The target is a luciferase family protein from Halorubellus, possibly a single domain of it.

Target sequence: MVRDESAASQLAATTALVAAAVEAWPGVIVREHPFGGTAFFLGTREFGHVHRSGLLDVNYNRSVRDALVAAGRTGRHSVHPDSGWTSYRIRDPSDVDGAVWLLRLSYLATAITLSRTQTGRRALATLDLDAELDALDAPAPVTERYRQRARNLGLAA

Starting minibinder sequence: MSYLERYLEEYGGEDPEEAIAEFLEMTAESALNDNEDVVLDEDDEERLKRIIRSLSPEEAERLARRFAEFQERGDFDEIVRQLRRLLRR

The two are predicted to dock like this:
């Protein structure tokens, strides 16, 4: 019983670290997700949410999802398995960096998608996309896709 | 078992109407994210969420079953068309 309460407390603290990191990103709005979870938005677009259980769902284009799953960075969503949603299990603090990495990648894609809106412009104005993509070091097809999308929309990447 | 039935089994427990609305919203988000050239303005996206949440339970379930069918066969274009139809109401 004490160990169970301690594990639940550690999990809540761990997911709070993820949320605190993401909330600091330009334009991010944090909202309640059903059943006590936490959802992350850029404007009206949700790019991910974490359930109270520590299950982190992150949204991508399907081709990006496929590449991330093939690289072992995340998994297919169990109940949306043919969609761009992914699931990543947060269990303890060693999972925080992976969770934040996944959310950052989705956040950047969302900002690129919204680049012609006020919300996206504000977010992108504070970012060096080329440097961000270099630092993330995602699988090459993912990085190239992001750069091509940015170029097609007239953004420096 | 359909993706909707699996979703309700995992999340629908005490509040199946909330679970159906969440399923609709997650499916809509995936379809928009996969159709990157389709960017709804913020007012339309906000209105879509209000429309989804205002559906009667029977309407929401019918739409969710349609969305599940489209998702299962990978027809996200049809989901986007359904979202645009909702906006025209």
């Amino acid at each position: 019983m004490v160990r169970d309460e301690s594990a639940a407390s550690q999990l809540a603290a761990t997911t709070a670290l993820v949320a605190a990191a993401v909330e600091a990103w330009p334009g991010v709005i944090v909202r309640e997700h059903p059943f006590g979870g936490t959802a992350f938005f850029l404007g009206t677009r949700e790019f991910g949410h974490v359930h109270r259980s520590g299950l982190l769902d992150v949204n991508y284009n399907r081709s990006v999802r496929d590449a991330l799953v093939a690289a072992g960075r995340t998994g297919r969503h169990s109940v949306h398995p043919d969609s761009g949603w992914t699931s990543y299990r947060i269990r303890d603090p060693s999972d925080v960096d992976g969770a934040v990495w996944l959310l950052r990648l989705s956040y950047l894609a969302t900002a690129i998608t919204l680049s012609r809106t006020q919300t996206g412009r504000r977010a992108l104005a504070t970012l060096d996309l080329d440097a961000e993509l270099d630092a993330l070091d995602a699988p090459a097809p993912v990085t190239e896709r992001y750069r091509q999308r940015a170029r097609n929309l007239g953004l420096a990447a | 078992m359909s993706y909707l039935e699996r979703y309700l089994e995992e999340y629908g427990g005490e509040d199946p109407e909330e679970a159906i609305a969440e399923f609709l919203e997650m499916t809509a988000e995936s379809a928009l994210n996969d159709n990157e050239d389709v960017v709804l303005d913020e007012d339309d996206e906000e209105r879509l969420k209000r429309i989804i949440r205002s559906l009667s339970p029977e309407e929401a379930e019918r739409l969710a079953r349609r969305f599940a069918e489209f998702q299962e066969r990978g027809d996200f274009d049809e989901i986007v068309r359904q979202l645009r139809r909702l906006l025209r109401r």

All structures and outcomes described here are computed predictions of the binding interface, not measurements.

## Position 34

Swapping the binder's D to N at position 34 leaves predicted binding essentially unchanged. D34 forms a salt bridge with the target's R62 and rests against it. The neutral amide gives up both contacts but keeps the hydrogen bonds to target N61 and the R62 backbone. A new salt bridge between binder E29 and target R45 may compensate. D34 stays.

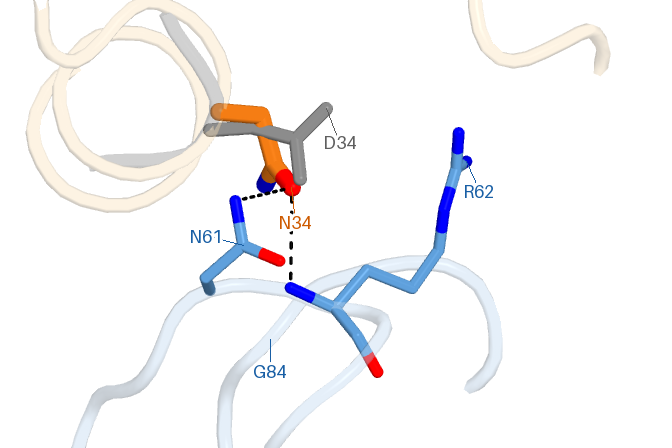
D to N at binder position 34 near target N61, R62 and G84, with the old side chain in gray, the new one in orange and target residues in blue. Here and below, any dashes link polar atoms that lie close in one sampled model; the text counts only contacts that most of the models share.

## Position 71

With Q to L at position 71, in helix 4, the modelled interaction is about as strong as before. Q71 hydrogen-bonds to the target's H80, whereas L71 lies against H80 and S83. Nonpolar contact appears to be a fair substitute for the hydrogen bond, but the swap is not kept.

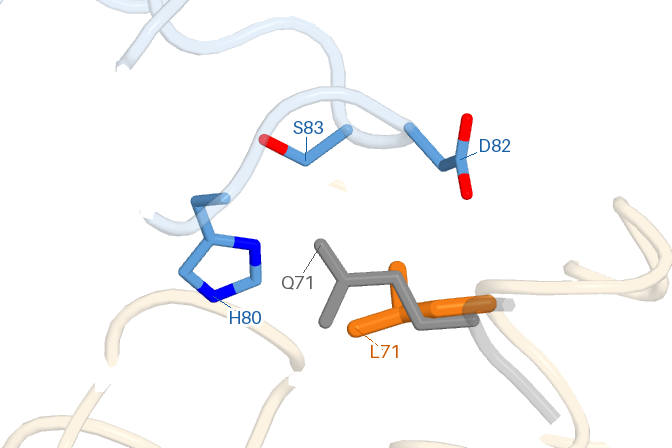
Q to L at binder position 71, with target H80, D82 and S83.

## Position 72

E to R at position 72 is favored by the calculation. Both side chains only graze the target's D82, and binder Y11 loses its contact with target H51, so direct contacts do not explain the gain. A positive charge may simply suit the acidic D82 better than a negative one, even at a distance. This mutant becomes the best design so far.

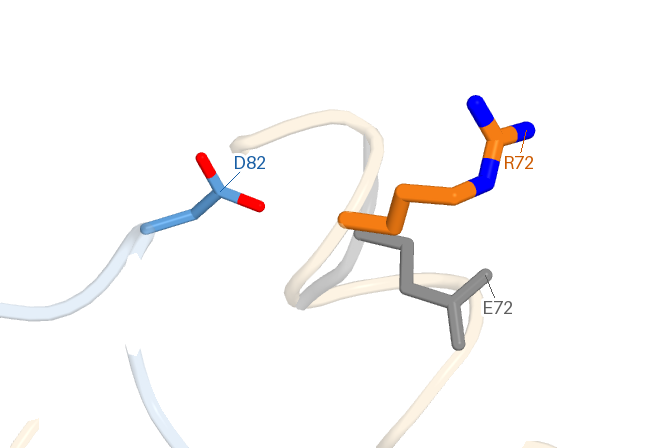
E to R at binder position 72, with target D82.

## Positions 30 and 76

Combining S to T at position 30 with F to Q at position 76 reduces predicted binding. T30 keeps the serine's hydrogen bond to the backbone of target G84 and adds contact with S83. F76 covers target R62 and S83, but Q76 reaches only R62. Binder Q71 also loses its hydrogen bond to target H80. Either the added methyl or the missing aromatic ring could be responsible, and both swaps are dropped.

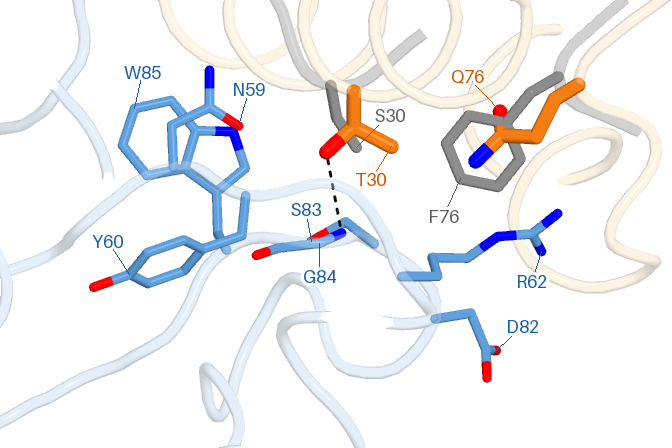
S to T at binder position 30 and F to Q at position 76, with target N59, Y60, R62, D82, S83, G84 and W85.

## Position 18

The calculation is indifferent to E to M at position 18. Near the start of helix 2, both residues lean on the target's P34 and F35. These nonpolar loop residues probably need only the hydrocarbon stretch of a long side chain, which E already supplies. E18 is retained.

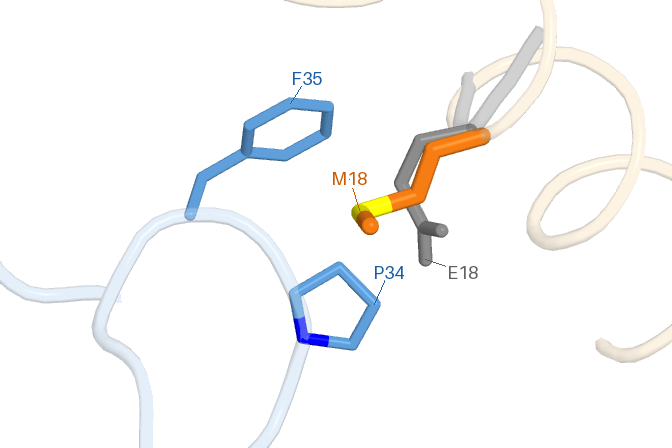
E to M at binder position 18, with target P34 and F35.

## Position 3

Y to F at position 3 makes no appreciable difference to predicted binding. Y3, in helix 1, sits against the target's P81 and D82 and hydrogen-bonds to D82. Without the hydroxyl, F3 contacts only P81, suggesting that the bond to D82 contributes little here. The design keeps Y3.

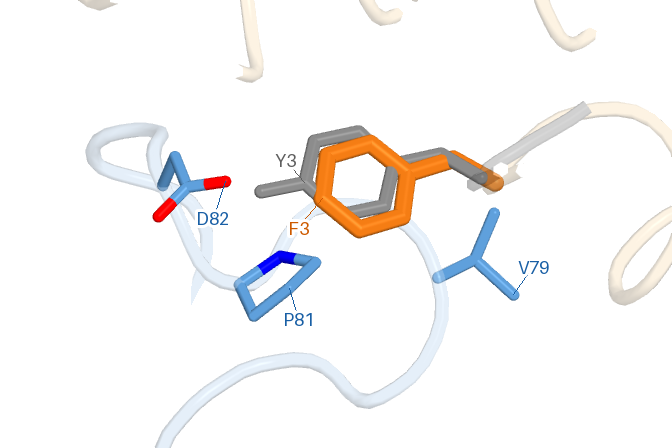
Y to F at binder position 3, with target V79, P81 and D82.

## Positions 15 and 26

The mutant with D to Y at position 15 and M to Y at position 26 is predicted to destabilize the complex severely. Loop residue D15 only brushes target F35, and Y15 finds no lasting partner. M26 nestles among the target's H49, H77, H80 and W85. Y26 gains a hydrogen bond to H49 but loses H77, while binder E18 comes away from target P34 and F35, and binder E22 from target H33. A rigid ring may displace helix 2 where flexible methionine fits, although the swap at 15 could also contribute. Neither is kept.

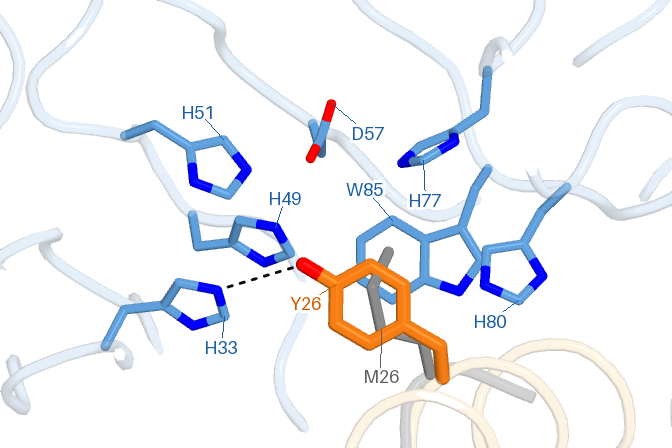
M to Y at binder position 26, with target H33, H49, H51, D57, H77, H80 and W85.

## Positions 3 and 18

Y to L at position 3, together with E to K at position 18, leaves the modelled interaction about level. Like F3, L3 keeps target P81 and lets go of D82. K18 rests on target P34 and F35 despite the reversed charge, which supports the idea that its carbon chain is what matters. Neither swap is carried forward.

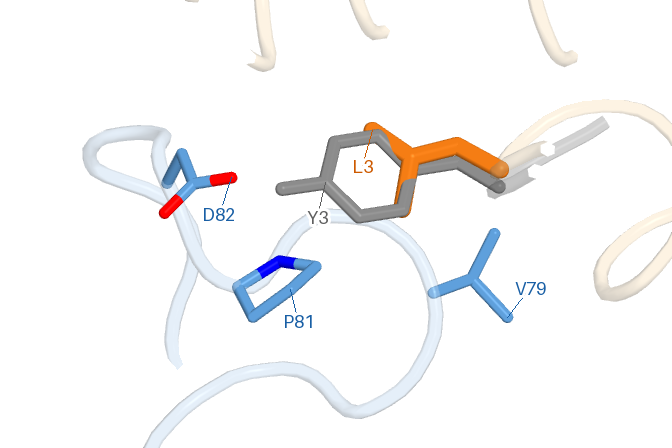
Y to L at binder position 3, with target V79, P81 and D82.

## Positions 22 and 71

Predicted binding improves with E to Q at position 22 and Q to V at position 71. E22 hydrogen-bonds to the target's H33 and touches H33 and P34, but lies close to the like-charged target E46. Q22 keeps only the P34 contact and removes that likely repulsion. V71 gives up the hydrogen bond to target H80 and fits against H80 and D82. Binder Y11 also regains target H51, now with a hydrogen bond. The credit cannot be divided between the swaps, and both enter the best design so far.

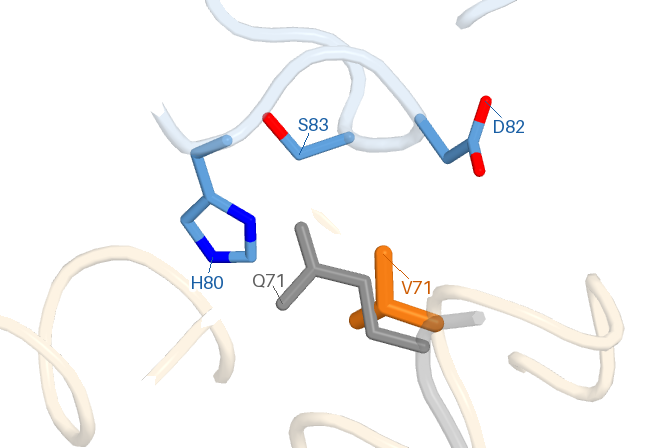
Q to V at binder position 71, with target H80, D82 and S83.

## Positions 32 and 45

A mutant carrying L to V at position 32 and E to V at position 45 is neither favored nor disfavored by the calculation. The shorter V32 hardly reaches the target's R45, which L32 contacts. Binder V45 still touches target T44, but loses the glutamate's hydrogen bond to it and the salt bridge to R45. Binder E29 takes over pairing with R45, which may offset these losses. The swaps are set aside.

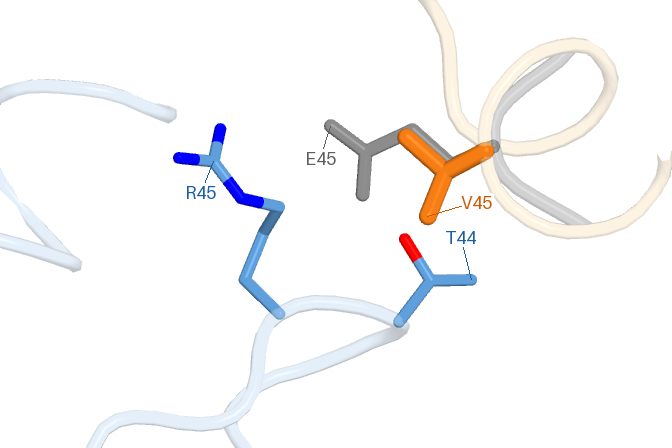
E to V at binder position 45, with target T44 and R45.

## Position 30

S to K at position 30 is computed to be highly unfavorable. S30, in helix 2, hydrogen-bonds to the backbone of the target's G84. With K30 the binder cannot be placed reliably on the target, so there are no new contacts to interpret. A residue this close to the target's main chain probably has no room for a long, charged side chain. S30 remains.

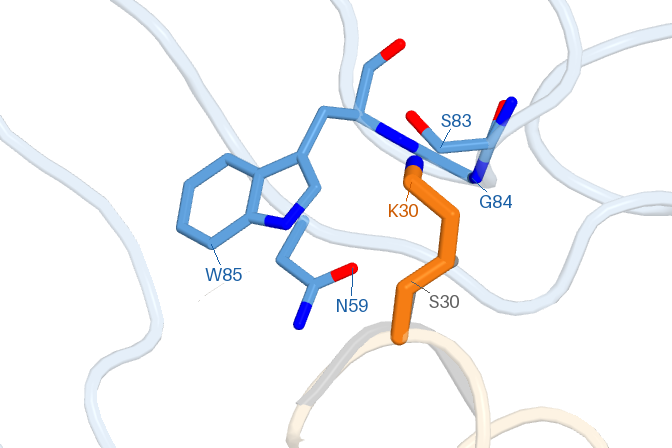
S to K at binder position 30, overlaid on the earlier design's pose, with target N59, S83, G84 and W85.

## Positions 27 and 30

When T to V at position 27 accompanies S to T at position 30, the modelled interaction gets much weaker. V27 resembles threonine in shape but lacks the hydroxyl that bonds to target H80, and it makes no persistent contact. T30 leaves the backbone of target G84, instead touching S83 and W85 and hydrogen-bonding to W85. Binder Y3 shifts from target P81 and D82 to H80. T30 has now appeared in two disfavored mutants, which hints at crowding, but it is never tested alone. Both swaps are discarded.

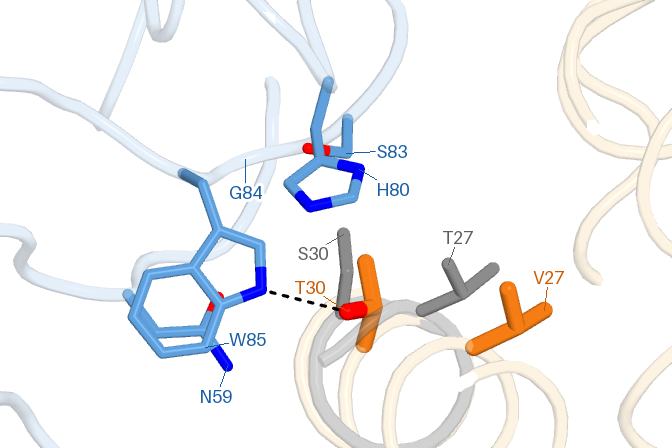
T to V at binder position 27 and S to T at position 30, with target N59, H80, S83, G84 and W85.

## Positions 14 and 23

E to T at position 14, paired with F to Y at position 23, is disfavored by the calculation. The shorter T14 loses the loop's contact with target F35, as does the neighboring binder D15. Y23 meets target H80 just as F23 does, with no new hydrogen bond from its hydroxyl. The bonds from binder T27 to target H80 and from binder Y11 to target H51 disappear. Either swap could account for the decline, and neither is adopted.

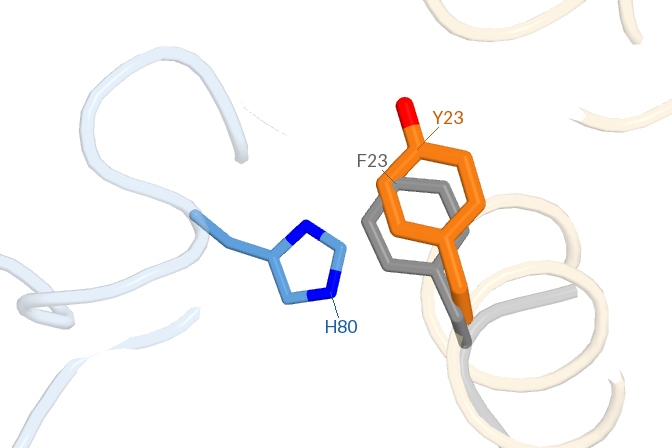
F to Y at binder position 23, with target H80.

## Positions 26 and 29

Predicted binding is sharply reduced by M to F at position 26 with E to Q at position 29. F26 keeps the methionine's contacts with target H49, H77 and W85 and adds H80. However, Q29 only skims the target, without the main-chain hydrogen bond that E29 makes to N59, and binder N33 loses its main-chain bond to target N61. As with Y26, a ring may push helix 2 out of position, though the lost charge at 29 could matter too. M26 and E29 stay.

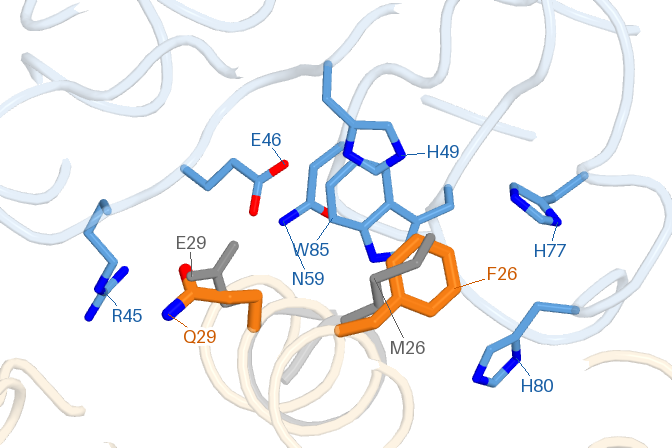
M to F at binder position 26 and E to Q at position 29, with target R45, E46, H49, N59, H77, H80 and W85.

## Positions 3 and 71

The modelled interaction weakens with Y to F at position 3 and V to T at position 71. F3 touches target P81 and D82 without the tyrosine's hydrogen bond. T71 keeps target H80 and D82 and adds S83, but its hydroxyl finds no bonding partner on the target. Since F3 alone is neutral in an earlier design, suspicion falls on T71, though the background has changed and distant contacts also slip. Neither swap is retained.

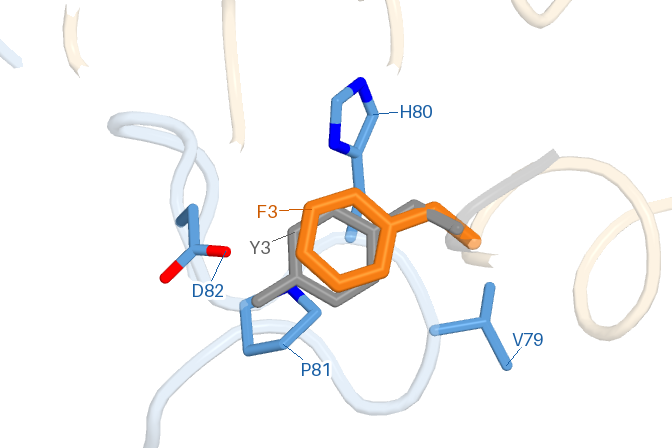
Y to F at binder position 3, with target V79, H80, P81 and D82.

## Position 11

Y to V at position 11 leaves predicted binding much the same. Y11 hydrogen-bonds to the target's H51 and lies against H51 and V79, while V11 has only a glancing contact with V79. Binder Y3 forms new bonds to target H80 and the D82 backbone, which may make up the difference. The tyrosine looks dispensable but stays in the design.

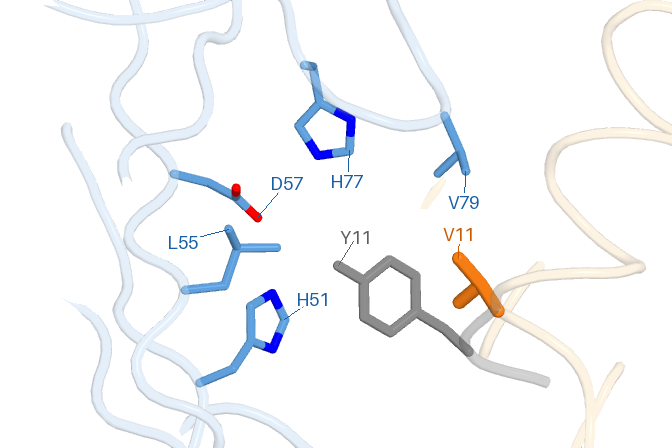
Y to V at binder position 11, with target H51, L55, D57, H77 and V79.

## Positions 40 and 45

L to F at position 40, combined with E to Q at position 45, is predicted to stabilize the complex. Loop residue L40 is at the fringe of target R45, and F40 has no regular target contact, so any effect it has is probably indirect. Q45, in helix 3, stays against target T44 and R45 but loses the glutamate's hydrogen bond and salt bridge. Target R45 instead pairs with binder E29 and hydrogen-bonds to binder N33. Removing the acid may free R45 to engage helix 2, although a similar switch with V45 brings no net gain, and neither swap is isolated here. This mutant is now the best design so far.

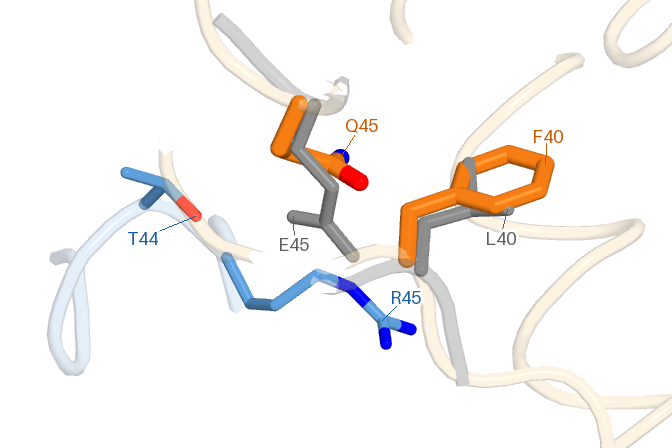
E to Q at binder position 45 and L to F at position 40, with target T44 and R45.

## Positions 26 and 29

M to S at position 26 with E to N at position 29 is computed to be unfavorable. S26 preserves the main-chain hydrogen bond and contact with target W85 but is too short to reach H49 and H77. N29 bonds to the backbone of target E46, giving up the salt bridge to R45 and the main-chain bond to N59. Binder L32 also parts from target R45. An underfilled pocket and a lost charge pair are both plausible causes, and the swaps are not kept.

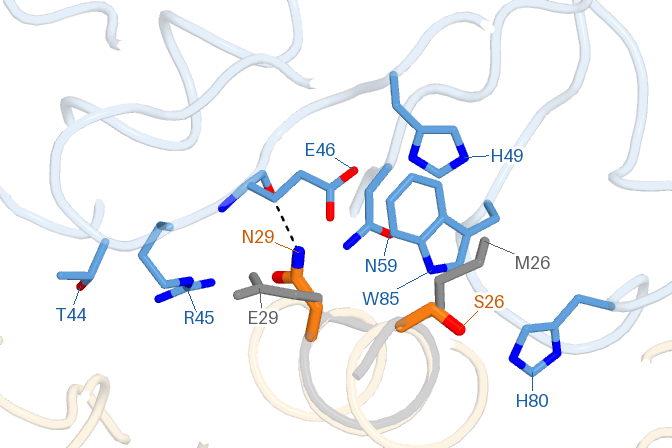
M to S at binder position 26 and E to N at position 29, with target T44, R45, E46, H49, N59, H80 and W85.

## What the predictions favor

The best design overall carries E to Q at position 22, L to F at 40, E to Q at 45, Q to V at 71 and E to R at 72. Its predicted binding is greatly improved over the start, and its interface is modelled with confidence.

Final sequence: MSYLERYLEEYGGEDPEEAIAQFLEMTAESALNDNEDVVFDEDDQERLKRIIRSLSPEEAERLARRFAEFVRRGDFDEIVRQLRRLLRR

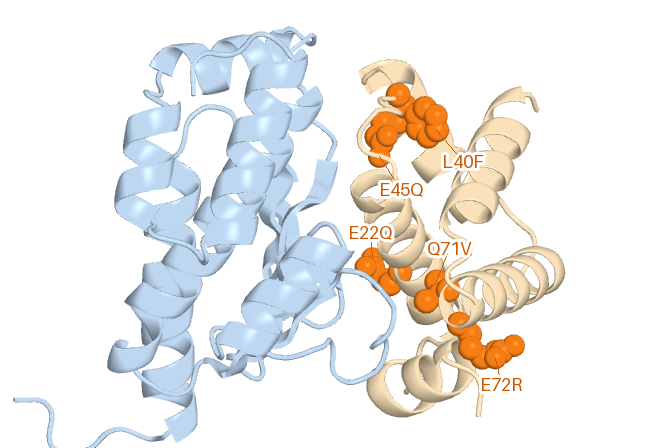
The final complex, with the target in pale blue, the binder in pale orange and side chains that differ from the start as orange spheres.

Helix 2 of the binder carries the core of the modelled interface. The predictions favor a small S30 against the backbone of target G84, a flexible, nonpolar M26 among target H49, H77 and W85, a hydroxyl at 27 for target H80, and an acidic E29 for target R45. Lysine at 30 is strongly disfavored by itself. Threonine at 30, rings or serine at 26, valine at 27 and amides at 29 also look best avoided, though each is seen only alongside another swap.

Around this core, the calculation prefers R to E at 72, near target D82. It also favors, as pairs, a neutral Q22 near target E46 with a nonpolar V71 against target H80, and a neutral Q45 with F40. Binder F23 on target H80 and F76 on target R62 and S83 are reasonable to keep, while E36, which pairs with target R145 and R149, is untested. Positions 3, 11, 18 and 34 accept the alternatives tried with little predicted effect, so the fit of helix 2 appears to matter more than extra contacts at the edges.